Student: The target is the flagellar protein FliS from Clostridiaceae, and the binder is a nanobody.

Target sequence: MESGNNIKNAEYIDKIDIVQKYIEKAWKSFILCEFDSGMKYFGNIMAGLDEIITCIANINNKLKLNININYMLEILQKLEKSITIKDYVYSADLLKYEIDPILRKWKELLA

Starting nanobody: QVQLQESGGGLVQAGGSLRLSCTTSGFGLRVLPSSWFRQAPGEEREFVGAINNIDGSTDYADSVKGRFTISRDNAKNTFYLQMNSLKTEDTAVYYCAKGRSITRSYSASGYDYWGQGTQVTVSS

Folding the sequences together gives this model.
Amino acid sequence: MESGNNIKNAEYIDKIDIVQKYIEKAWKSFILCEFDSGMKYFGNIMAGLDEIITCIANINNKLKLNININYMLEILQKLEKSITIKDYVYSADLLKYEIDPILRKWKELLA
Amino acid sequence: QVQLQESGGGLVQAGGSLRLSCTTSGFGLRVLPSSWFRQAPGEEREFVGAINNIDGSTDYADSVKGRFTISRDNAKNTFYLQMNSLKTEDTAVYYCAKGRSITRSYSASGYDYWGQGTQVTVSS
């Protein structure tokens, strides 16, 4: 019976949706120079991504889907460096224009 | 920033056992491989073992295979090195590390994040 897998995929699709909403909020906060709010949303993004990446890595390994998870990890290393030096414009760009599109593709794979 | 903290080192008699812990914090992703290295005085860091955090598989240096076991507790963001049947040649500073990519490496250059080290001394 495959209903357990379908329920788990739906839960991760919902988690991706939540992270994408936080990306939009963080992006707006950083662009508007509201850095305390932006960093709060950033914290929620990182916690959600940890769960999502673990799920995607398991699915990719189990189903041999050839997803390039290391590409996301490389972007996250750039984001960590950017946040550390407080380059919030570059951080917002990485979230909105690099991470969010990857999450959209992953959501399609889980559907 | 990813931060790693080792604990559990100390002095132990040959044939004894010791359990090291490595707690990760900060930007550390649980999916990245976890490894243990060691360094004796005057030597380079030597691979001890690693765990693939996607499937839980482990691999070990030949010198410790069968005596050392890596395990993890993802809820605590902690991984462990259980060292049994210790020998004097196991004396070293032990370091935990987290990988750069999801593929584990036998080389120190494959790991971006390191702990400060914990001393293990095995007396005869």

How does this design sit on FliS?

Tutor: All structures and effects on binding here come from computation rather than experiment. Numbering is sequential along each chain, with no antibody scheme.

The nanobody's loops lie against the target's helices. In CDR1, Phe27 rests on target Phe42, Met46 and Glu80, Leu29 and Arg30 meet target Asp50, and Val31 touches target Ile53. In CDR2, Ile54 lies against target Ala57, Asn58 and Asn61. In CDR3, Ile102 meets target Ile69 and Asn70, while Asp112 and Tyr113 hydrogen-bond to target Gln77 and Glu80, respectively.

Student: What does changing the binder's isoleucine 102 to histidine do?

Tutor: Predicted binding stays about the same. Histidine keeps the packing against target Ile69 and the backbone hydrogen bond to Asn70. It adds another hydrogen bond to that asparagine without evident benefit, so isoleucine stays.

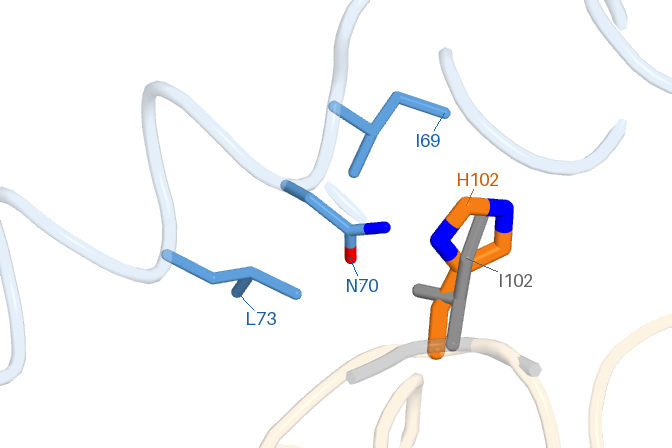
Isoleucine 102 (gray) to histidine (orange), with target Ile69, Asn70 and Leu73 in blue. Throughout, dashed lines are the polar contacts of just the one model drawn; the description keeps to bonds found in a majority of the models.

Student: And phenylalanine 27 to lysine with isoleucine 54 to leucine?

Tutor: That variant is predicted to bind worse. It has no reliable placement on the target, so its contacts are unknown. Putting a charge where a ring meets target Phe42 and Met46 may be costly, but the reshaped side chain at binder position 54 could also contribute.

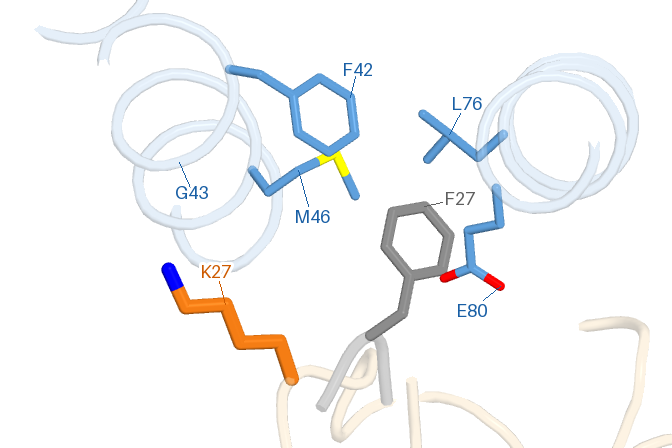
Phenylalanine 27 to lysine, with target Phe42, Met46 and Glu80.

Student: What about arginine 30 to glutamine with arginine 100 to leucine?

Tutor: The pair gives a predicted loss, with an uncertain binding position. Glutamine cannot reproduce Arg30's salt bridge to target Asp50, while the binder's original Arg100 only grazes target Gln77. Either substitution could be responsible.

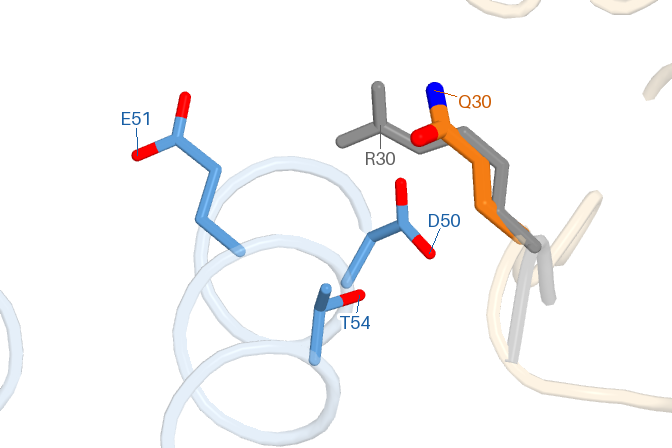
Arginine 30 to glutamine, with target Asp50, Glu51 and Thr54.

Student: Arginine 100 to lysine with threonine 103 to aspartate?

Tutor: There is little predicted change, and neither is kept. Lysine brushes target Gln77 as arginine does. Threonine has no lasting target contact, and aspartate only just reaches target Asn70.

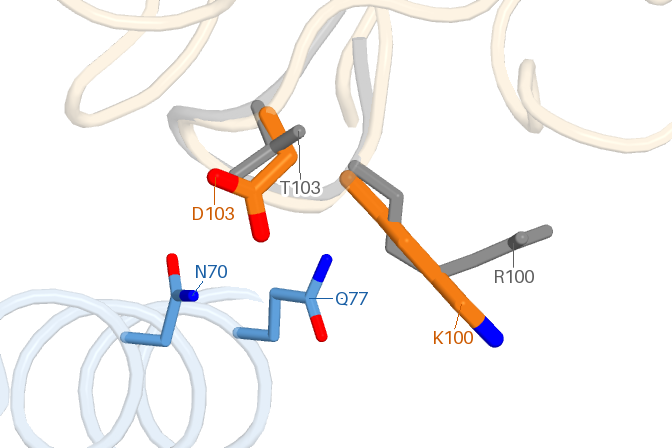
Arginine 100 to lysine and threonine 103 to aspartate, with target Asn70 and Gln77.

Student: How does alanine 108 to glutamate fare?

Tutor: It is predicted to bind about equally well. Neither residue makes steady contact with the target, which probably explains the indifference. The starting sequence remains the best design so far.

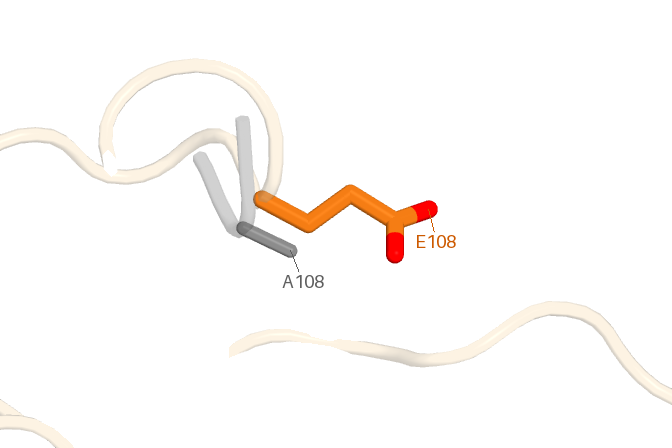
Alanine 108 to glutamate, with no target residue close enough to draw.

Student: Phenylalanine 27 to asparagine with leucine 29 to lysine?

Tutor: Together they are predicted to destabilize the complex, and no dependable arrangement emerges. Both replace hydrophobic side chains that lie against the target with polar ones. Lost packing around target Met46 and Asp50 is a plausible cause.

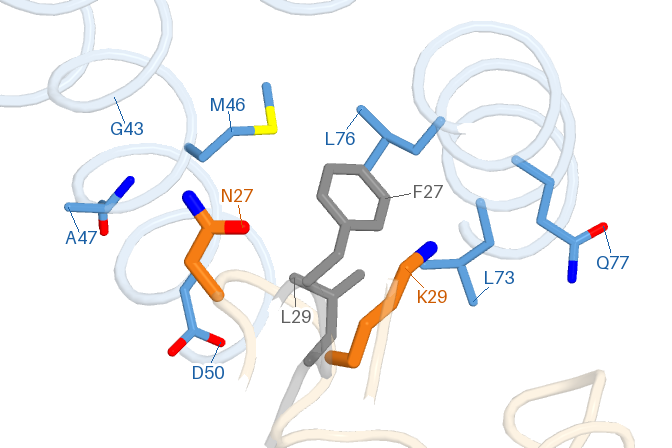
Phenylalanine 27 to asparagine and leucine 29 to lysine, laid onto the earlier design's pose, with target Met46, Asp50 and Leu76.

Student: What happens with valine 31 to glutamate?

Tutor: This substitution is predicted to diminish binding. Valine sits against target Ile53, whereas the variant cannot be placed with confidence. A carboxylate is costly to strip of water and probably suits that hydrophobic neighbour poorly.

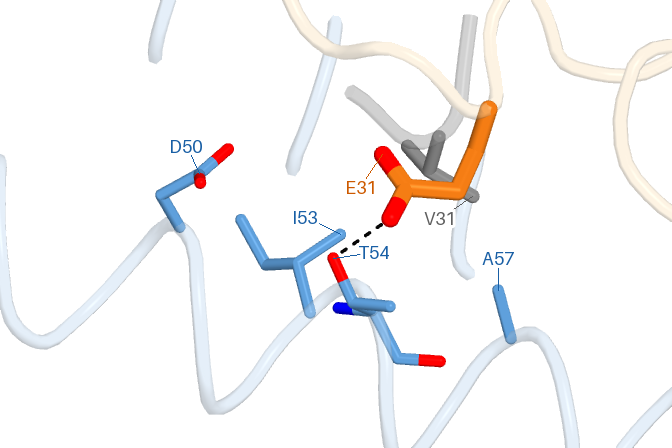
Valine 31 to glutamate, with target Asp50, Ile53 and Thr54.

Student: Glycine 99 to arginine with isoleucine 102 to valine?

Tutor: Predicted binding hardly moves, so neither carries forward. Binder position 99 still has no steady contact, and the shorter valine only skims target Ile69, Asn70 and Leu73. At target Gln77, binder Arg100 gains packing while binder Asp112 loses its hydrogen bond, so the changes may offset each other.

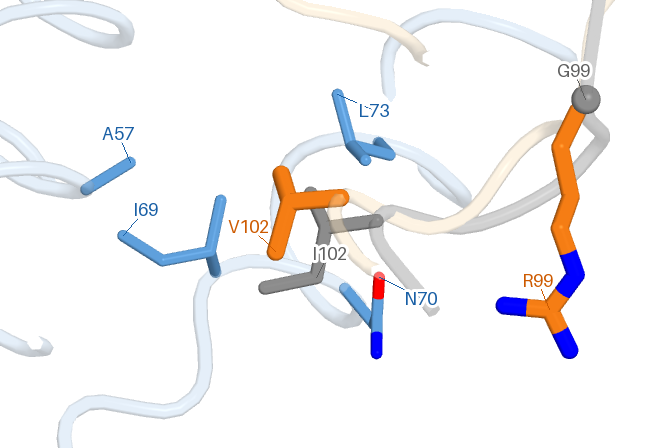
Isoleucine 102 to valine and glycine 99 to arginine, with target Ile69, Asn70 and Leu73.

Student: And arginine 30 to leucine with valine 31 to tyrosine?

Tutor: The result is a predicted loss, without a trustworthy pose. Leucine cannot form a salt bridge with target Asp50, and tyrosine may be too bulky for valine's place against target Ile53. Their effects cannot be separated.

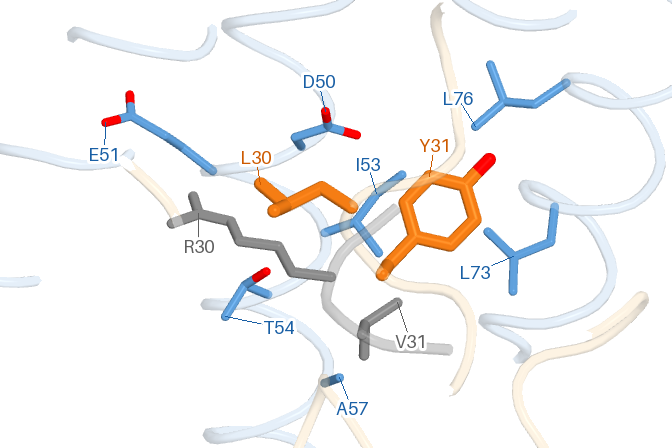
Valine 31 to tyrosine and arginine 30 to leucine, with target Asp50, Ile53 and Thr54.

Student: Arginine 100 to serine with tyrosine 113 to histidine?

Tutor: The prediction is essentially unchanged, and neither is adopted. Serine still grazes target Gln77. Histidine loses tyrosine's hydrogen bond to target Glu80, but binder Gln1 now rests against that glutamate, perhaps compensating.

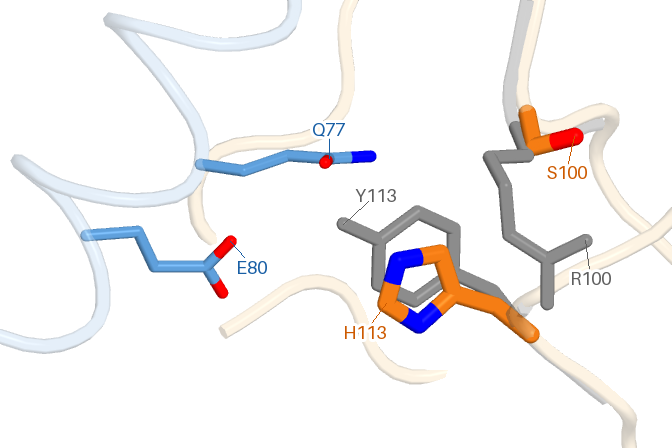
Tyrosine 113 to histidine and arginine 100 to serine, with target Gln77 and Glu80.

Student: What about isoleucine 102 to leucine?

Tutor: It is predicted to bind much like the start, which remains the best design so far. Leucine reaches target Leu73 as well as Ile69, but loses the backbone hydrogen bond to target Asn70. Binder Val31 also loses its packing against target Ile53, so this looks like an even trade.

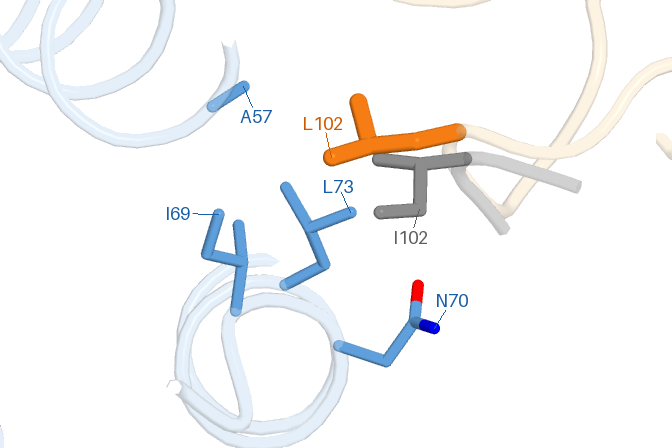
Isoleucine 102 to leucine, with target Ile69, Asn70 and Leu73.

Student: Leucine 29 to phenylalanine with serine 101 to arginine?

Tutor: This brings a predicted gain and becomes the best design so far. Where leucine meets only target Asp50, phenylalanine also reaches the hydrophobic Leu49, Ile53 and Leu76. Serine merely brushes target Asn70 and Leu73, whereas arginine lies against Asn70 and forms a salt bridge with target Glu74. Broader nonpolar packing and charge pairing could both help, despite binder Asp112 losing its hydrogen bond to target Gln77.

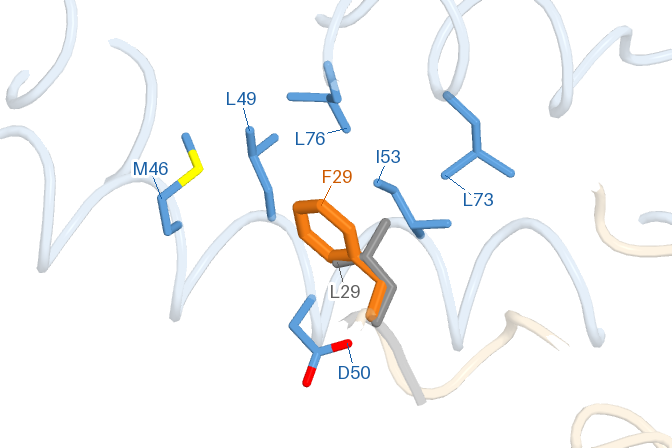
Leucine 29 to phenylalanine, with target Leu49, Asp50, Ile53 and Leu76.

Student: From that design, phenylalanine 29 to leucine with isoleucine 102 to phenylalanine?

Tutor: The variant is predicted to bind worse. Binder position 29 again meets only target Asp50. The ring at 102 keeps the backbone bond to target Asn70 but rests on Ala57 instead of Ile69, and binder Val31 loses contact with target Thr54. This fits a useful role for the binder's Phe29 without isolating it.

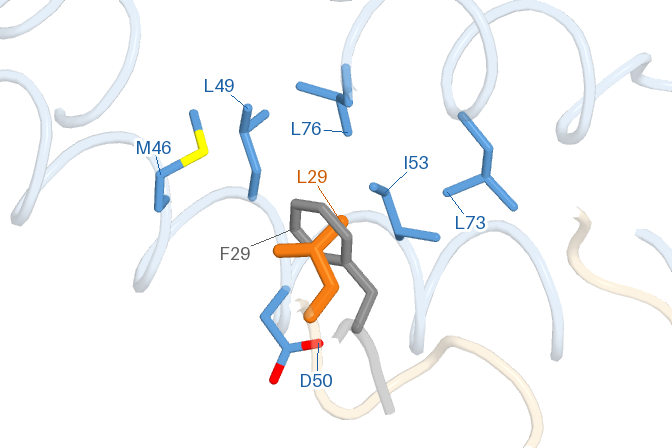
Phenylalanine 29 to leucine, with target Leu49, Asp50, Ile53 and Leu76.

Student: How about leucine 32 to phenylalanine?

Tutor: That is predicted to destabilize the complex. Either side chain touches target Leu73, but binder Phe29, Val31 and Arg101 lose their packing against target Ile53, Thr54 and Asn70, respectively. The larger ring may wedge the neighbouring residues away.

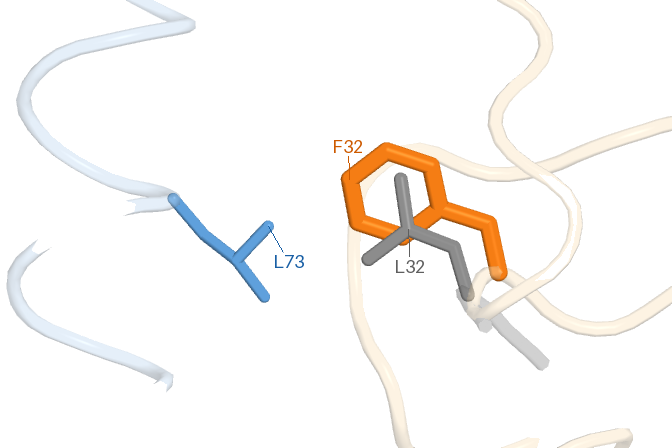
Leucine 32 to phenylalanine, with target Leu73.

Student: Phenylalanine 29 to histidine with isoleucine 102 to histidine?

Tutor: There is a large predicted loss, and the binding position becomes uncertain. Histidine at 102 alone is neutral in the starting design, so suspicion falls on position 29, although the background differs. A smaller, polar ring would be a poor match for target Leu49, Ile53 and Leu76.

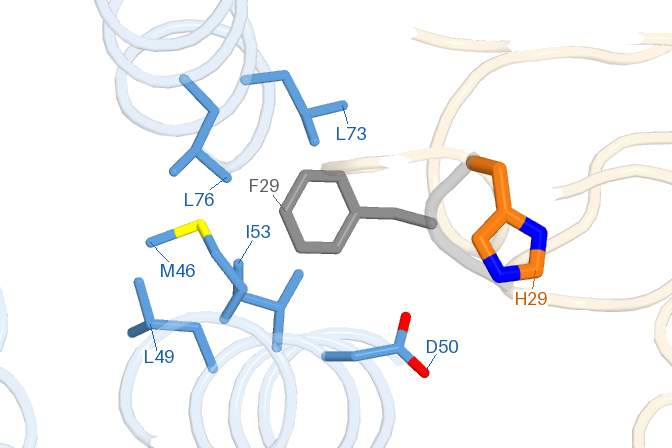
Phenylalanine 29 to histidine, with target Leu49, Ile53 and Leu76.

Student: What does threonine 103 to aspartate do alone?

Tutor: It is predicted to boost binding and joins the best design so far. Aspartate, a good hydrogen-bond acceptor, bonds to target Asn70, where threonine has no steady contact. In the earlier variant with lysine at 100, it only grazes that residue. The binder's new Arg101 may help position it, but other differences could matter too.

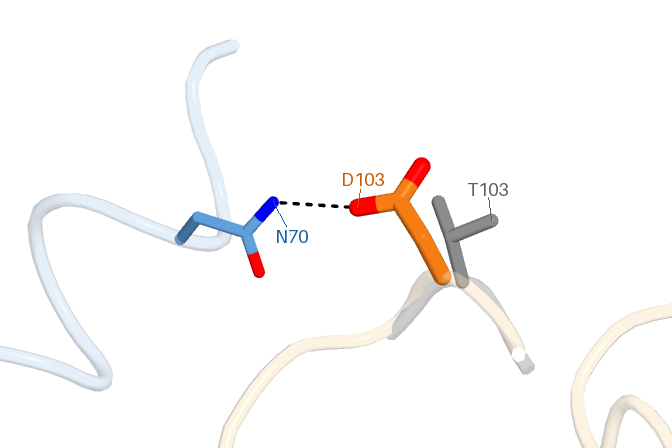
Threonine 103 to aspartate, with target Asn70.

Student: Phenylalanine 27 to methionine with aspartate 103 to isoleucine?

Tutor: This variant is predicted to bind far worse. Methionine lies against target Leu76 and Glu80 instead of Met46, and isoleucine gives up the hydrogen bond to target Asn70. Binder Ile54 also loses contact with target Asn61. With all the binding loops affected, neither substitution can take sole blame.

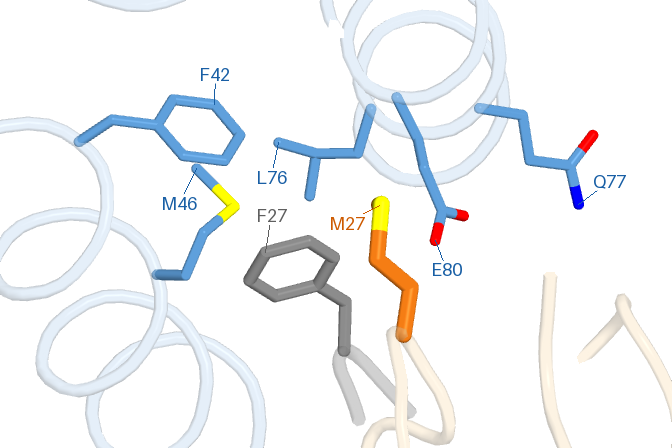
Phenylalanine 27 to methionine, with target Met46, Leu76 and Glu80.

Student: Arginine 30 to serine with arginine 104 to isoleucine?

Tutor: The pair is predicted to stabilize the complex, and both are kept. Serine preserves the backbone hydrogen bond to target Asp50 and replaces arginine's salt bridge and packing with another hydrogen bond. Binder Phe27 now reaches that aspartate too. Position 104 has no steady target contact before or after, though an indirect contribution is possible. A small hydrogen-bond donor at 30 appears able to stand in for the charge.

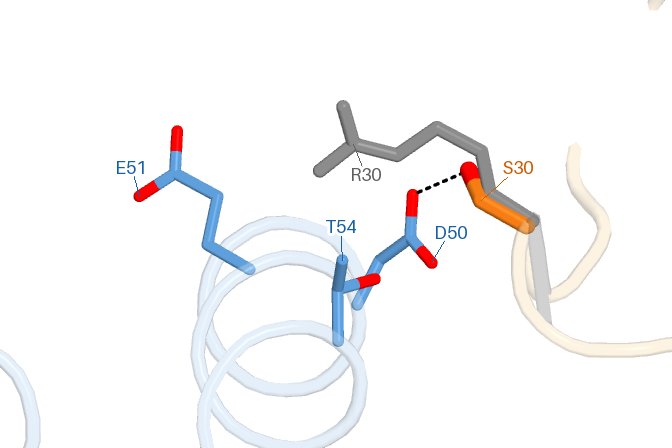
Arginine 30 to serine, with target Asp50, Glu51 and Thr54.

Student: Which design is best overall?

Tutor: It combines leucine 29 to phenylalanine, arginine 30 to serine, serine 101 to arginine, threonine 103 to aspartate and arginine 104 to isoleucine. It is predicted to bind far better than the start, with a confidently modelled interface.

Final sequence: QVQLQESGGGLVQAGGSLRLSCTTSGFGFSVLPSSWFRQAPGEEREFVGAINNIDGSTDYADSVKGRFTISRDNAKNTFYLQMNSLKTEDTAVYYCAKGRRIDISYSASGYDYWGQGTQVTVSS

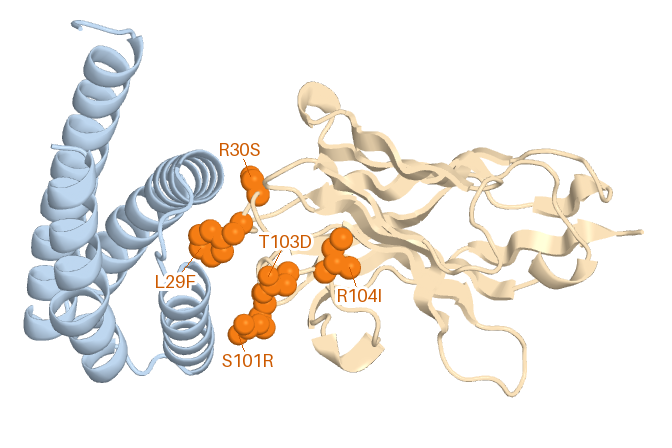
The whole final complex, with the target pale blue, the binder pale orange and side chains that differ from the start as orange spheres.

Student: So what does this target want from a binder?

Tutor: The predictions favor hydrophobic packing from CDR1, bordered by well-placed polar contacts. Binder Phe29 covers target Leu49, Ile53, Leu73 and Leu76, flanked by Phe27 on target Met46 and the compact Val31 on target Ile53 and Thr54. Binder Ile54 extends the packing to target Ala57 and Asn61.

Around that core, they favor serine at 30 bonding to target Asp50, arginine at 101 pairing with target Glu74, and aspartate at 103 bonding to target Asn70. Of these gains, only the aspartate's is isolated. Binder position 102 tolerates histidine or leucine, and 108 accepts glutamate, without predicted benefit.

The predictions argue against glutamate at binder position 31 and a bulky ring at 32. Paired substitutions also suggest keeping phenylalanine at 27 and 29, and avoiding polar or charged side chains at either.